Substitutions in an antibody Fv against a Vibrio ANR family regulator

The target is an ANR family transcriptional regulator from Vibrio, or possibly one domain of it.

Target sequence: MNSRKKTYLELAQKAVREERRRDWLEAANFWLGASQNAYGINLEWSKVRFDFCCIRYGIRPSTFSTHYFQEKGIRSPFTRF

Starting Fv, with VH and VL each numbered sequentially: VH: QVQLVQSGAEVKKPGSSVKVSCKASGGSISNLRLSWVRQAPGQGLEWMGWINPKFNTINYAQKFQGRVIITADESSNTAYMELNSLKSEDTAVYYCAKAERKKKKRGGSGSYYLFEIWGQGTMVTVSS VL: DIVLTQTPLSLPVSLGDQASISCRSSQSVQHGNGNVFFHWYLQKPGQSPKLLIYKVSNRASGVPDRFSGSGSGTDFTLKISRVEAEDLGVYFCSQSTLFPSTTFGAGTKLELK

In silico complex, binder last:
């Protein structure tokens, strides 16, 4: 139940650390992951940071779907442990 | 060096689904961005999407959104691409490719992704 | 959406010829920080694609210096100074400027006359 919020927070923290290191591509990748585990204000914030990091790196943020984790019943595409 | 080995050729009927596997060796898929790219006979390359377990990310090309499912199974070091509601125009060779992250220490930037390692391809034929 | 248009689609040559392949982008792939994420791949008959040139003009490891890339903005060119038999195949341009997507051109088949 709180698994996606925990995943969001972990990825957002990693994104912030990579911003501090000025590794903008790595930060953009972590913000993208955060946005795919986010709702509401966290979704809006992570999208803003993703765009910022892309621009700082020198690539354009494209339009992409972030909704596949927001719908009920969507299962994680990643491994089970 | 990472190597990518794909599952064998498949013949499918329209309306069915196909699931192509891509097994990595020489490195963990947890640290890889694995892309799926297809090539219809006599045609160019068409990017379908990628998965990156390190960042917990999946991205699909808009054309395939809703029909493609890309997954990664870290315990078997294998990625999968499933394409649903097959049509004859989906007849193609399907490749998995590792996007190699190039990182160069300078000025705080320099990272980028290149497709340097490709699987051998999987022919999928959709015929009625 | 960035569309890459390659010309010609087929390029018949004799061994030893110069060859020139063009790729035009529907939008600029150049950013203010100087990075241009524009690449060339070669697919030899019966093989998977292989990286040839990255970031416009940089040769990948093991690529001979008879291959050169150039261009900026929307117009990019791959040149082969003296075509050898091992150079035959299909050349694809690619851009990765729109994160997280990638686009490929339709390909140029370099073939013997």
């Amino acid at each position: 139940m709180n698994s996606r919020k925990k995943t969001y927070l972990e990825l957002a923290q990693k994104a912030v650390r990579e911003e501090r290191r000025r590794d903008w591509l790595e930060a953009a990748n972590f913000w993208l992951g955060a946005s795919q585990n986010a709702y509401g204000i966290n979704l809006e914030w992570s999208k803003v940071r993703f765009d910022f990091c892309c621009i700082r790196y020198g690539i354009r943020p494209s339009t992409f779907s972030t909704h596949y984790f927001q719908e009920k019943g969507i299962r994680s595409p990643f491994t089970r442990f | 060096q990472v190597q990518l080995v794909q599952s064998g050729a498949e013949v499918k009927k329209p309306g069915s689904s196909v699931k192509v596997s891509c097994k990595a060796s020489g490195g963990s898929i947890s640290n890889l961005r694995l892309s799926w790219v297809r090539q219809a006979p006599g045609q160019g390359l068409e990017w379908m999407g990628w998965i990156n377990p390190k960042f917990n990310t999946i991205n699909y090309a808009q054309k395939f959104q809703g029909r493609v499912i890309i997954t990664a199974d870290e315990s078997s070091n294998t990625a999968y691409m499933e394409l649903n509601s097959l049509k004859s125009e989906d007849t193609a060779v399907y490749y998995c490719a590792k996007a190699e992250r190039k990182k160069k220490k300078r000025g705080g930037s320099g990272s980028y992704y290149l497709f340097e390692i490709w699987g051998q391809g999987t022919m999928v034929t959709v015929s009625s | 959406d960035i569309v890459l248009t390659q010309t010609p689609l087929s390029l018949p040559v004799s061994l030893g010829d110069q060859a020139s392949i063009s790729c035009r982008s529907s939008q600029s792939v150049q950013h203010g920080n100087g990075n241009v994420f524009f690449h060339w791949y070669l697919q030899k008959p019966g093989q998977s694609p292989k990286l040839l040139i990255y970031k416009v003009s940089n040769r990948a490891s093991g690529v001979p210096d008879r291959f050169s890339g150039s261009g900026s903005g929307t117009d990019f060119t791959l040149k082969i100074s003296r075509v050898e038999a091992e150079d035959l195949g299909v050349y694809f341009c690619s851009q990765s400027t729109l994160f997280p997507s990638t686009t490929f051109g339709a390909g140029t088949k370099l073939e013997l006359k």

All structures and binding effects here are predictions, presumably reasonable ones, and none has been measured.

Problem 1. With the starting design as the template, what happens when VH F55L, VH R101K and VL F37I are combined?

Solution. The mutant is predicted to bind far worse. In CDR-H2, VH F55 lies against target E26, N29 and F30, whereas leucine misses E26. In CDR-L1, VL F37 covers target Y57 and I59, while isoleucine only grazes Y57. VH K101 in CDR-H3 preserves the salt bridges to target D23 and E26, but the pose shifts. Losing the broad aromatic rings may be responsible, though no substitution is isolated.

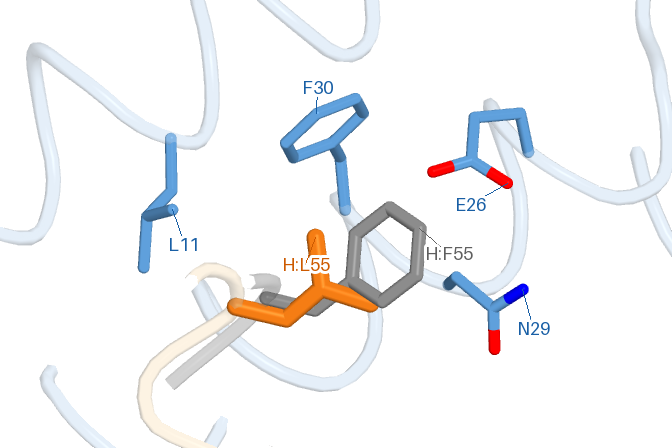
VH F55L near target E26, N29 and F30, with the old side chain gray, the new one orange and target residues blue. Only one of the repeated predictions is pictured each time, with dashes for its possible hydrogen bonds; some don't hold up in repeat predictions, and the text doesn't count them.

Problem 2. How does VL H31V in CDR-L1 fare?

Solution. Computed binding goes down sharply. The histidine rests along the target loop from G58 to R60 and hydrogen bonds to its backbone. Valine hardly reaches the loop, and VL T97 also loses its backbone bond to target R60. These losses need not be the cause, since valine's branched shape may itself fit poorly.

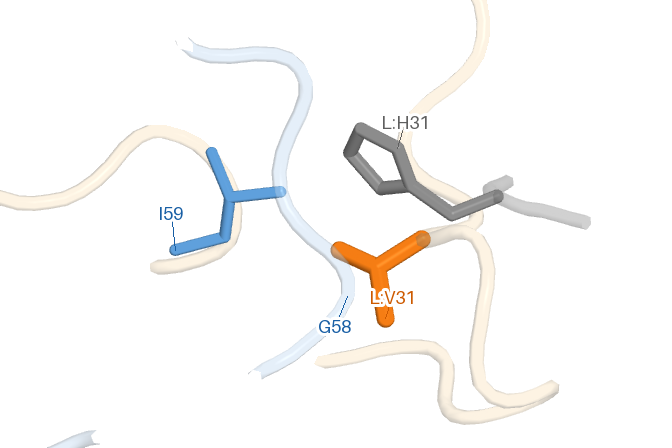
VL H31V near target G58 and I59, with the old binder laid onto the new pose.

Problem 3. What does VH F55H do alone?

Solution. It is computed to be very unfavorable. The Fv adopts a different pose, in which the histidine meets target K14 and F30 and leaves E26 and N29. A smaller, more polar ring probably holds this helical surface less well than phenylalanine.

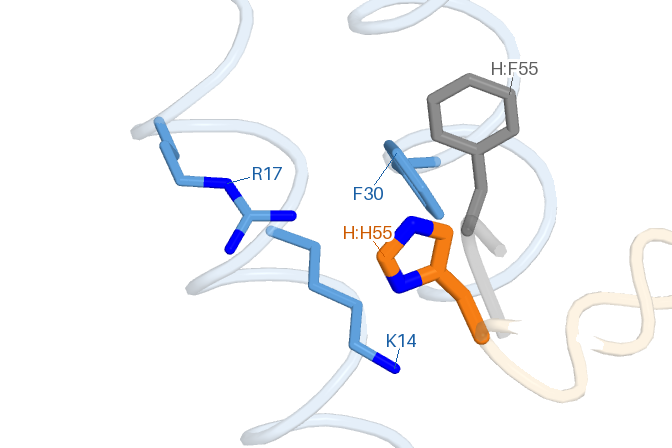
VH F55H near target K14, R17 and F30, with the old binder laid onto the new pose.

Problem 4. What follows from VL N33T in CDR-L1?

Solution. Predicted binding is essentially unchanged. The asparagine hydrogen bonds to the backbone of target Y57, while threonine only brushes Y57 and G58. That bond appears dispensable.

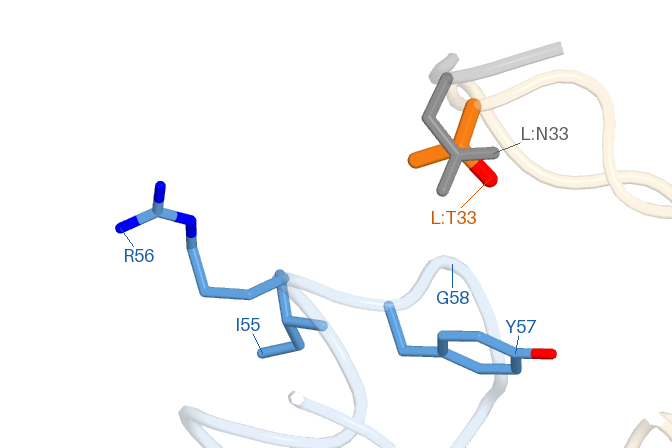
VL N33T beside target Y57 and G58.

Problem 5. How do VH F55H, N56G and S111M behave together?

Solution. The mutant is far inferior by the score and has no reliable pose, so its contacts are unknown. In the template, VH N56 sits against target L11 and F78, and VH S111 in CDR-H3 makes a backbone hydrogen bond to target Y57. Glycine removes a side chain and loosens the loop, but F55H was already damaging alone and could suffice.

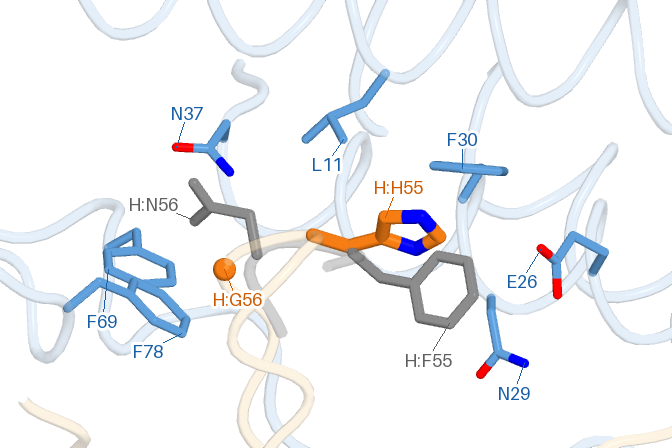
VH F55H and N56G near target L11, F30 and F78, with the mutant laid onto the template's pose.

Problem 6. What is the effect of VH N52F in CDR-H2?

Solution. This mutant is predicted to bind better and becomes the template. Both side chains make only marginal contact with target F78. Elsewhere, VH Y113 switches its hydrogen bond from target N29 to E26, and VL F99 loses touch with target C54. The contacts do not explain the gain, which may come from an effect on the loop's own shape.

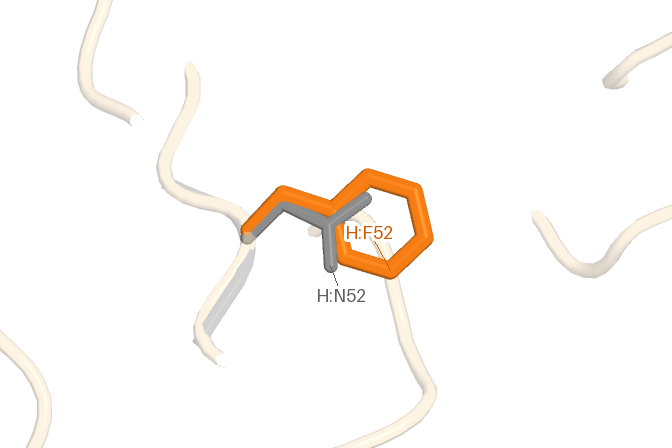
VH N52F, with no target residue close enough to be drawn.

Problem 7. What do VH N59P, VH R101K and VL L98F do to the template?

Solution. Computed binding stays about level, so they are not kept. In CDR-H2, proline trades a hydrogen bond to target Q36 for contact with target F64. VH K101 keeps the salt bridge to target E26 but loses D23, and VL F98 in CDR-L3 keeps target R60 but loses S62. New contacts from VH Y60 and Q65 to target S65 may offset the losses.

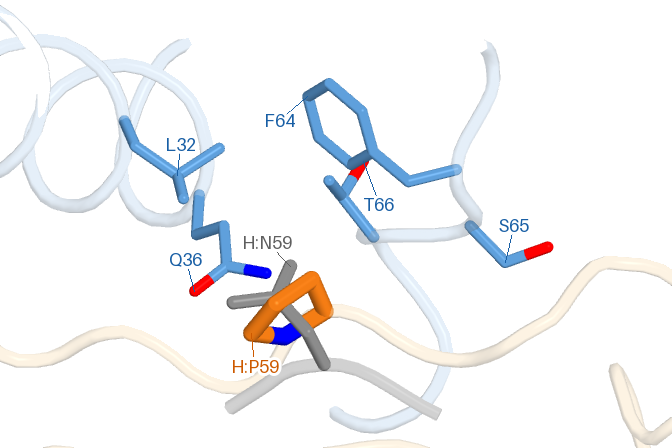
VH N59P near target Q36, F64 and S65.

Problem 8. How does the combination of VH F55H, VH Y112D and VL T97V compare?

Solution. It is computed to be unfavorable. This time the histidine stays against target E26, N29 and F30 and adds a hydrogen bond to E26. VH 112 in CDR-H3 remains peripheral, and VL 97 in CDR-L3 retains its backbone bond to target R60. The contacts show little damage, although the earlier result makes histidine a suspect, and aspartate adds negative charge near an acidic patch.

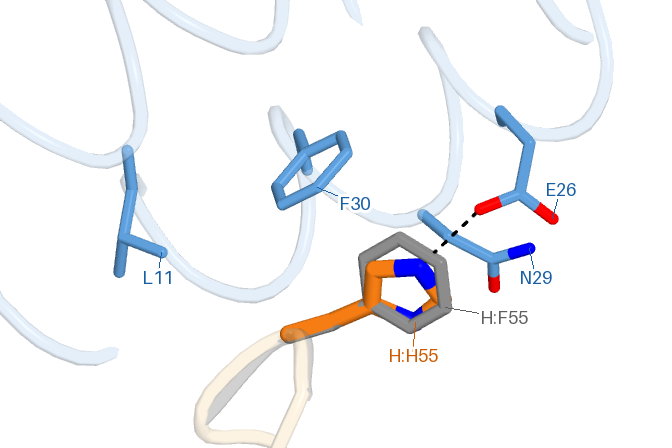
VH F55H beside target E26, N29 and F30.

Problem 9. What comes of VH Y112F, VL T97A and VL F99W?

Solution. Computed binding goes down. In CDR-L3, VL F99 touches target F50 and I59 and pairs with the backbone of R60 and S62. Tryptophan also reaches target L25 and N29 but loses the S62 bond, while VH I51 and P53 come away from target F78. The other substituted positions keep their contacts. The larger ring may push the Fv out of place, though it is not tested alone.

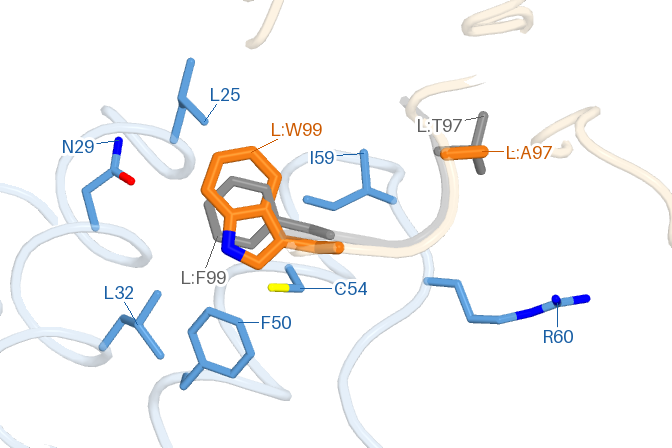
VL F99W and T97A near target L25, F50, I59 and R60.

Problem 10. How does VH G108R in CDR-H3 fare?

Solution. It is computed to be neutral. Glycine scarcely meets target D23, whereas arginine lies against D23 and R21. Repulsion from the positive R21 may cancel the benefit of added contact.

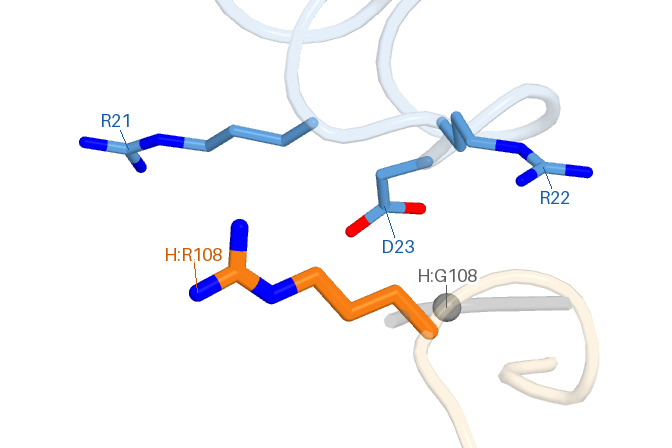
VH G108R near target R21, R22 and D23.

Problem 11. What happens with VH T57S, VL H31A and VL L98E?

Solution. The mutant is about equal by the score. In CDR-H2, serine loosens threonine's contact with target L32 and Q36, and VL A31 gives up histidine's hold on target G58 and R60. However, VL E98 forms a salt bridge with target R60, and VL G32 gains a backbone bond to target G58. These gains may balance the losses.

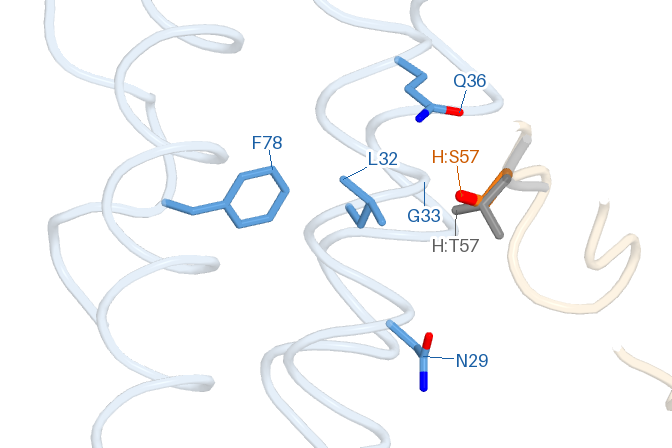
VH T57S near target L32, G33 and Q36.

Problem 12. What is the result of VH F55E, G107N and S111R?

Solution. Predicted binding falls steeply, and no dependable pose emerges. Glutamate would replace an aromatic ring with a negative charge beside target E26, a plausible cause. In CDR-H3, VH G107 only skims target R21 to D23 and VH S111 bonds to target Y57 through backbone, but larger residues at either position could also interfere.

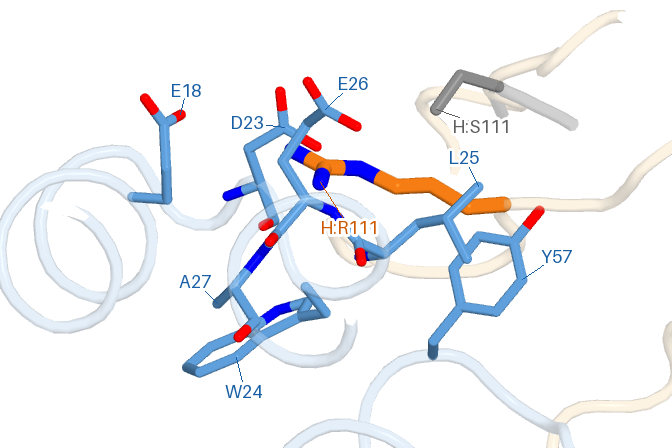
VH S111R near target D23, L25, E26 and Y57, with the mutant laid onto the template's pose.

Problem 13. How do VH N56V, VH T57S and VL P100T fare together?

Solution. Computed binding goes up, and all three enter the template. VH V56 gives up a hydrogen bond to target N37, keeps L11 and F78, and adds T7, a largely nonpolar setting that should suit valine. VH S57 again has only light contacts. In CDR-L3, threonine replaces a loosely contacting proline and hydrogen bonds to target S62, although VL F99 loses its backbone bond there. The credit cannot be divided among them.

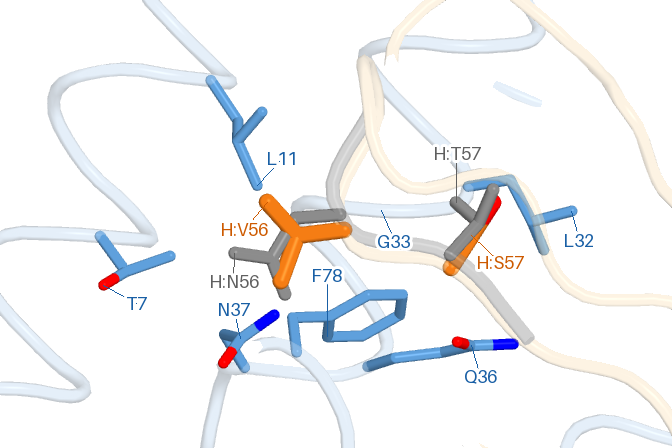
VH N56V and T57S near target T7, L11, L32 and F78.

Problem 14. What does VL H31A do alone?

Solution. The mutant is predicted to bind about as well as the template. Alanine loses most of histidine's contact with target G58 to R60, but VL G32 again bonds to the G58 backbone. Histidine thus appears replaceable. Valine gained that same bond and fared badly, so its branching may be the trouble, though it was tried on an earlier template.

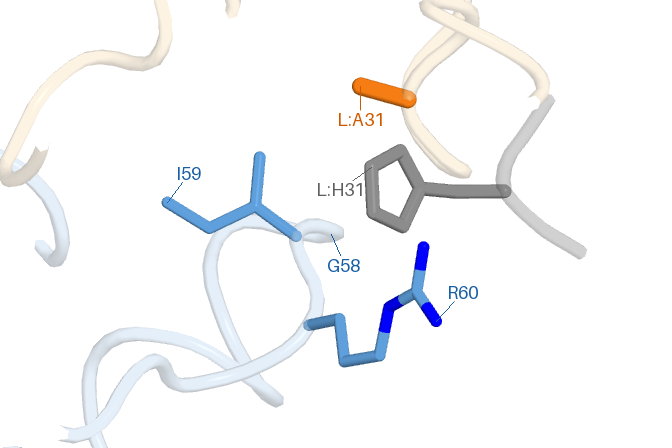
VL H31A beside target G58, I59 and R60.

Problem 15. What do VH F55D, VH V56K and VL F37M produce?

Solution. The combination is computed to be highly unfavorable, with no trustworthy pose. Aspartate would put like charge near target E26, and lysine would bring a charge against target L11 and F78. Methionine removes the ring that covers target Y57 and I59. Any of these could contribute.

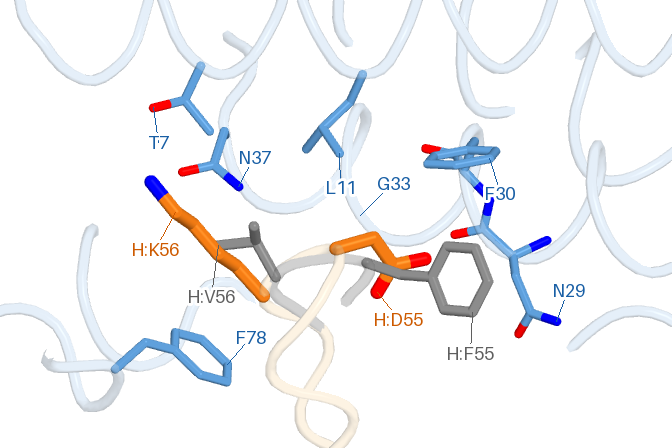
VH F55D and V56K near target L11, F30 and F78, with the mutant laid onto the template's pose.

Problem 16. What is the effect of VH G108R, VH S111M and VL H31A?

Solution. Computed binding hardly moves. VH R108 stays at the edge of the site, VH M111 loses the backbone bond to target Y57, and VL A31 retains contact with target G58. VH Y112 picks up target L25 and E26 as VH Y113 lets go of L25 and N29, suggesting that CDR-H3 can rearrange at little cost.

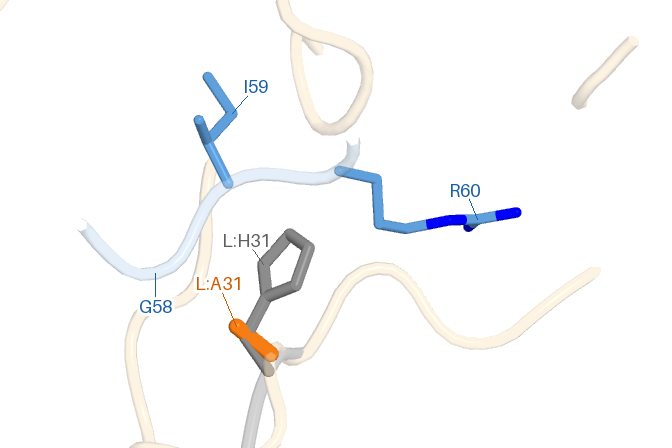
VL H31A near target G58, I59 and R60.

Problem 17. How do VH F55Y, VH G110S and VL L98S compare with the template?

Solution. They are level with it by the score. Tyrosine preserves the contacts with target E26, N29 and F30 and adds a hydrogen bond to E26, consistent with a preference for a six-membered aromatic ring. VH S110 in CDR-H3 just reaches target Y57, while VL S98 loosens the contact with target R60.

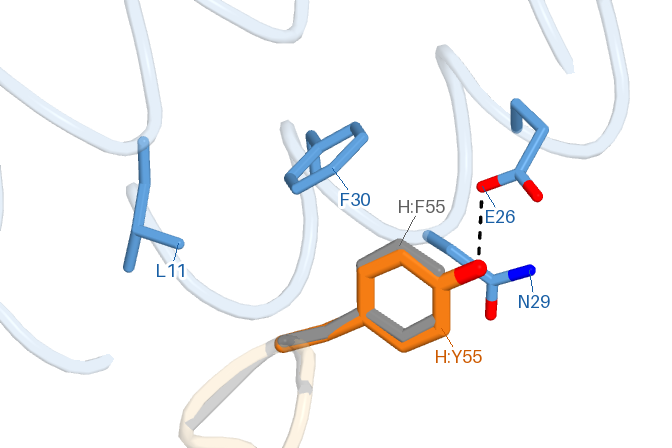
VH F55Y beside target E26, N29 and F30.

Problem 18. What does VL T97V do alone?

Solution. Predicted binding is about the same, and the template stands. Valine matches threonine's shape and keeps both the side-chain contact and the backbone bond with target R60, so the hydroxyl appears unnecessary.

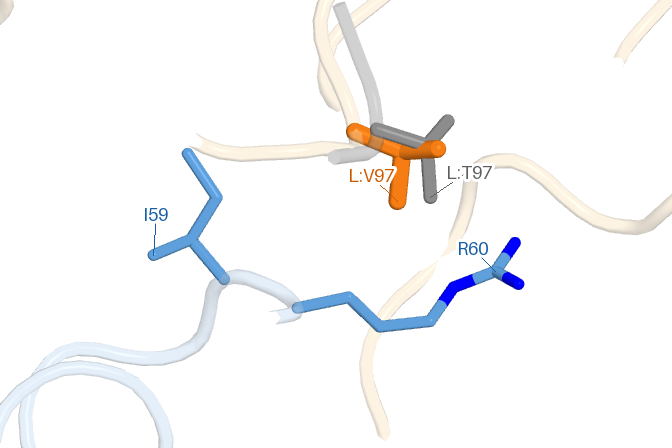
VL T97V beside target I59 and R60.

The best design carries VH N52F, N56V and T57S with VL P100T. It is predicted to bind far better than the start, and its modelled interface is confident.

Final sequence: VH: QVQLVQSGAEVKKPGSSVKVSCKASGGSISNLRLSWVRQAPGQGLEWMGWIFPKFVSINYAQKFQGRVIITADESSNTAYMELNSLKSEDTAVYYCAKAERKKKKRGGSGSYYLFEIWGQGTMVTVSS VL: DIVLTQTPLSLPVSLGDQASISCRSSQSVQHGNGNVFFHWYLQKPGQSPKLLIYKVSNRASGVPDRFSGSGSGTDFTLKISRVEAEDLGVYFCSQSTLFTSTTFGAGTKLELK

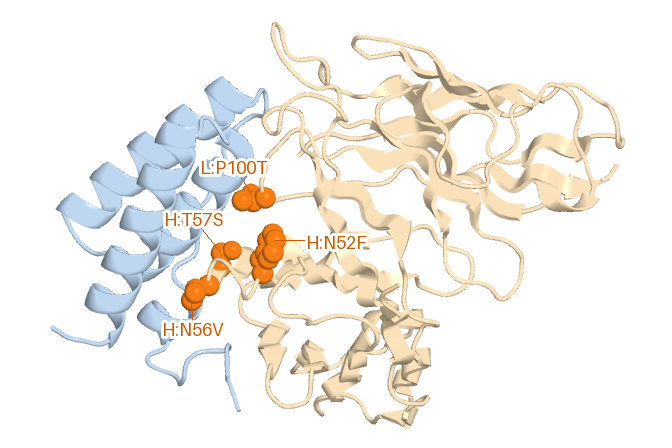
The final complex, with the target pale blue, the binder pale orange and side chains that differ from the start as orange spheres.

The predictions favor a large aromatic ring at VH 55 against target E26, N29 and F30: phenylalanine, or tyrosine in the one combination tried. They favor phenylalanine at VH 52, for unclear reasons. Valine at VH 56 against target T7, L11 and F78 is favored as part of a set with serine at VH 57 and threonine at VL 100, which bonds to target S62.

The best model also rests on positive charges at VH 54 and 101 facing target E26, with the latter reaching D23. Phenylalanines at VL 37 and 99 cover the hydrophobic surface around target I59, and backbone bonds join VL 97 and 99 to target R60 and framework VH 72 and 74 to the target's tail. VL 33, 97 and 98 and VH 108 appear more tolerant, and VL 31 accepts histidine or alanine.

The predictions argue most directly against histidine at VH 55 and valine at VL 31. On evidence from combinations only, they also disfavor leucine or acidic residues at VH 55, glycine or lysine at VH 56, loss of the ring at VL 37 and tryptophan at VL 99.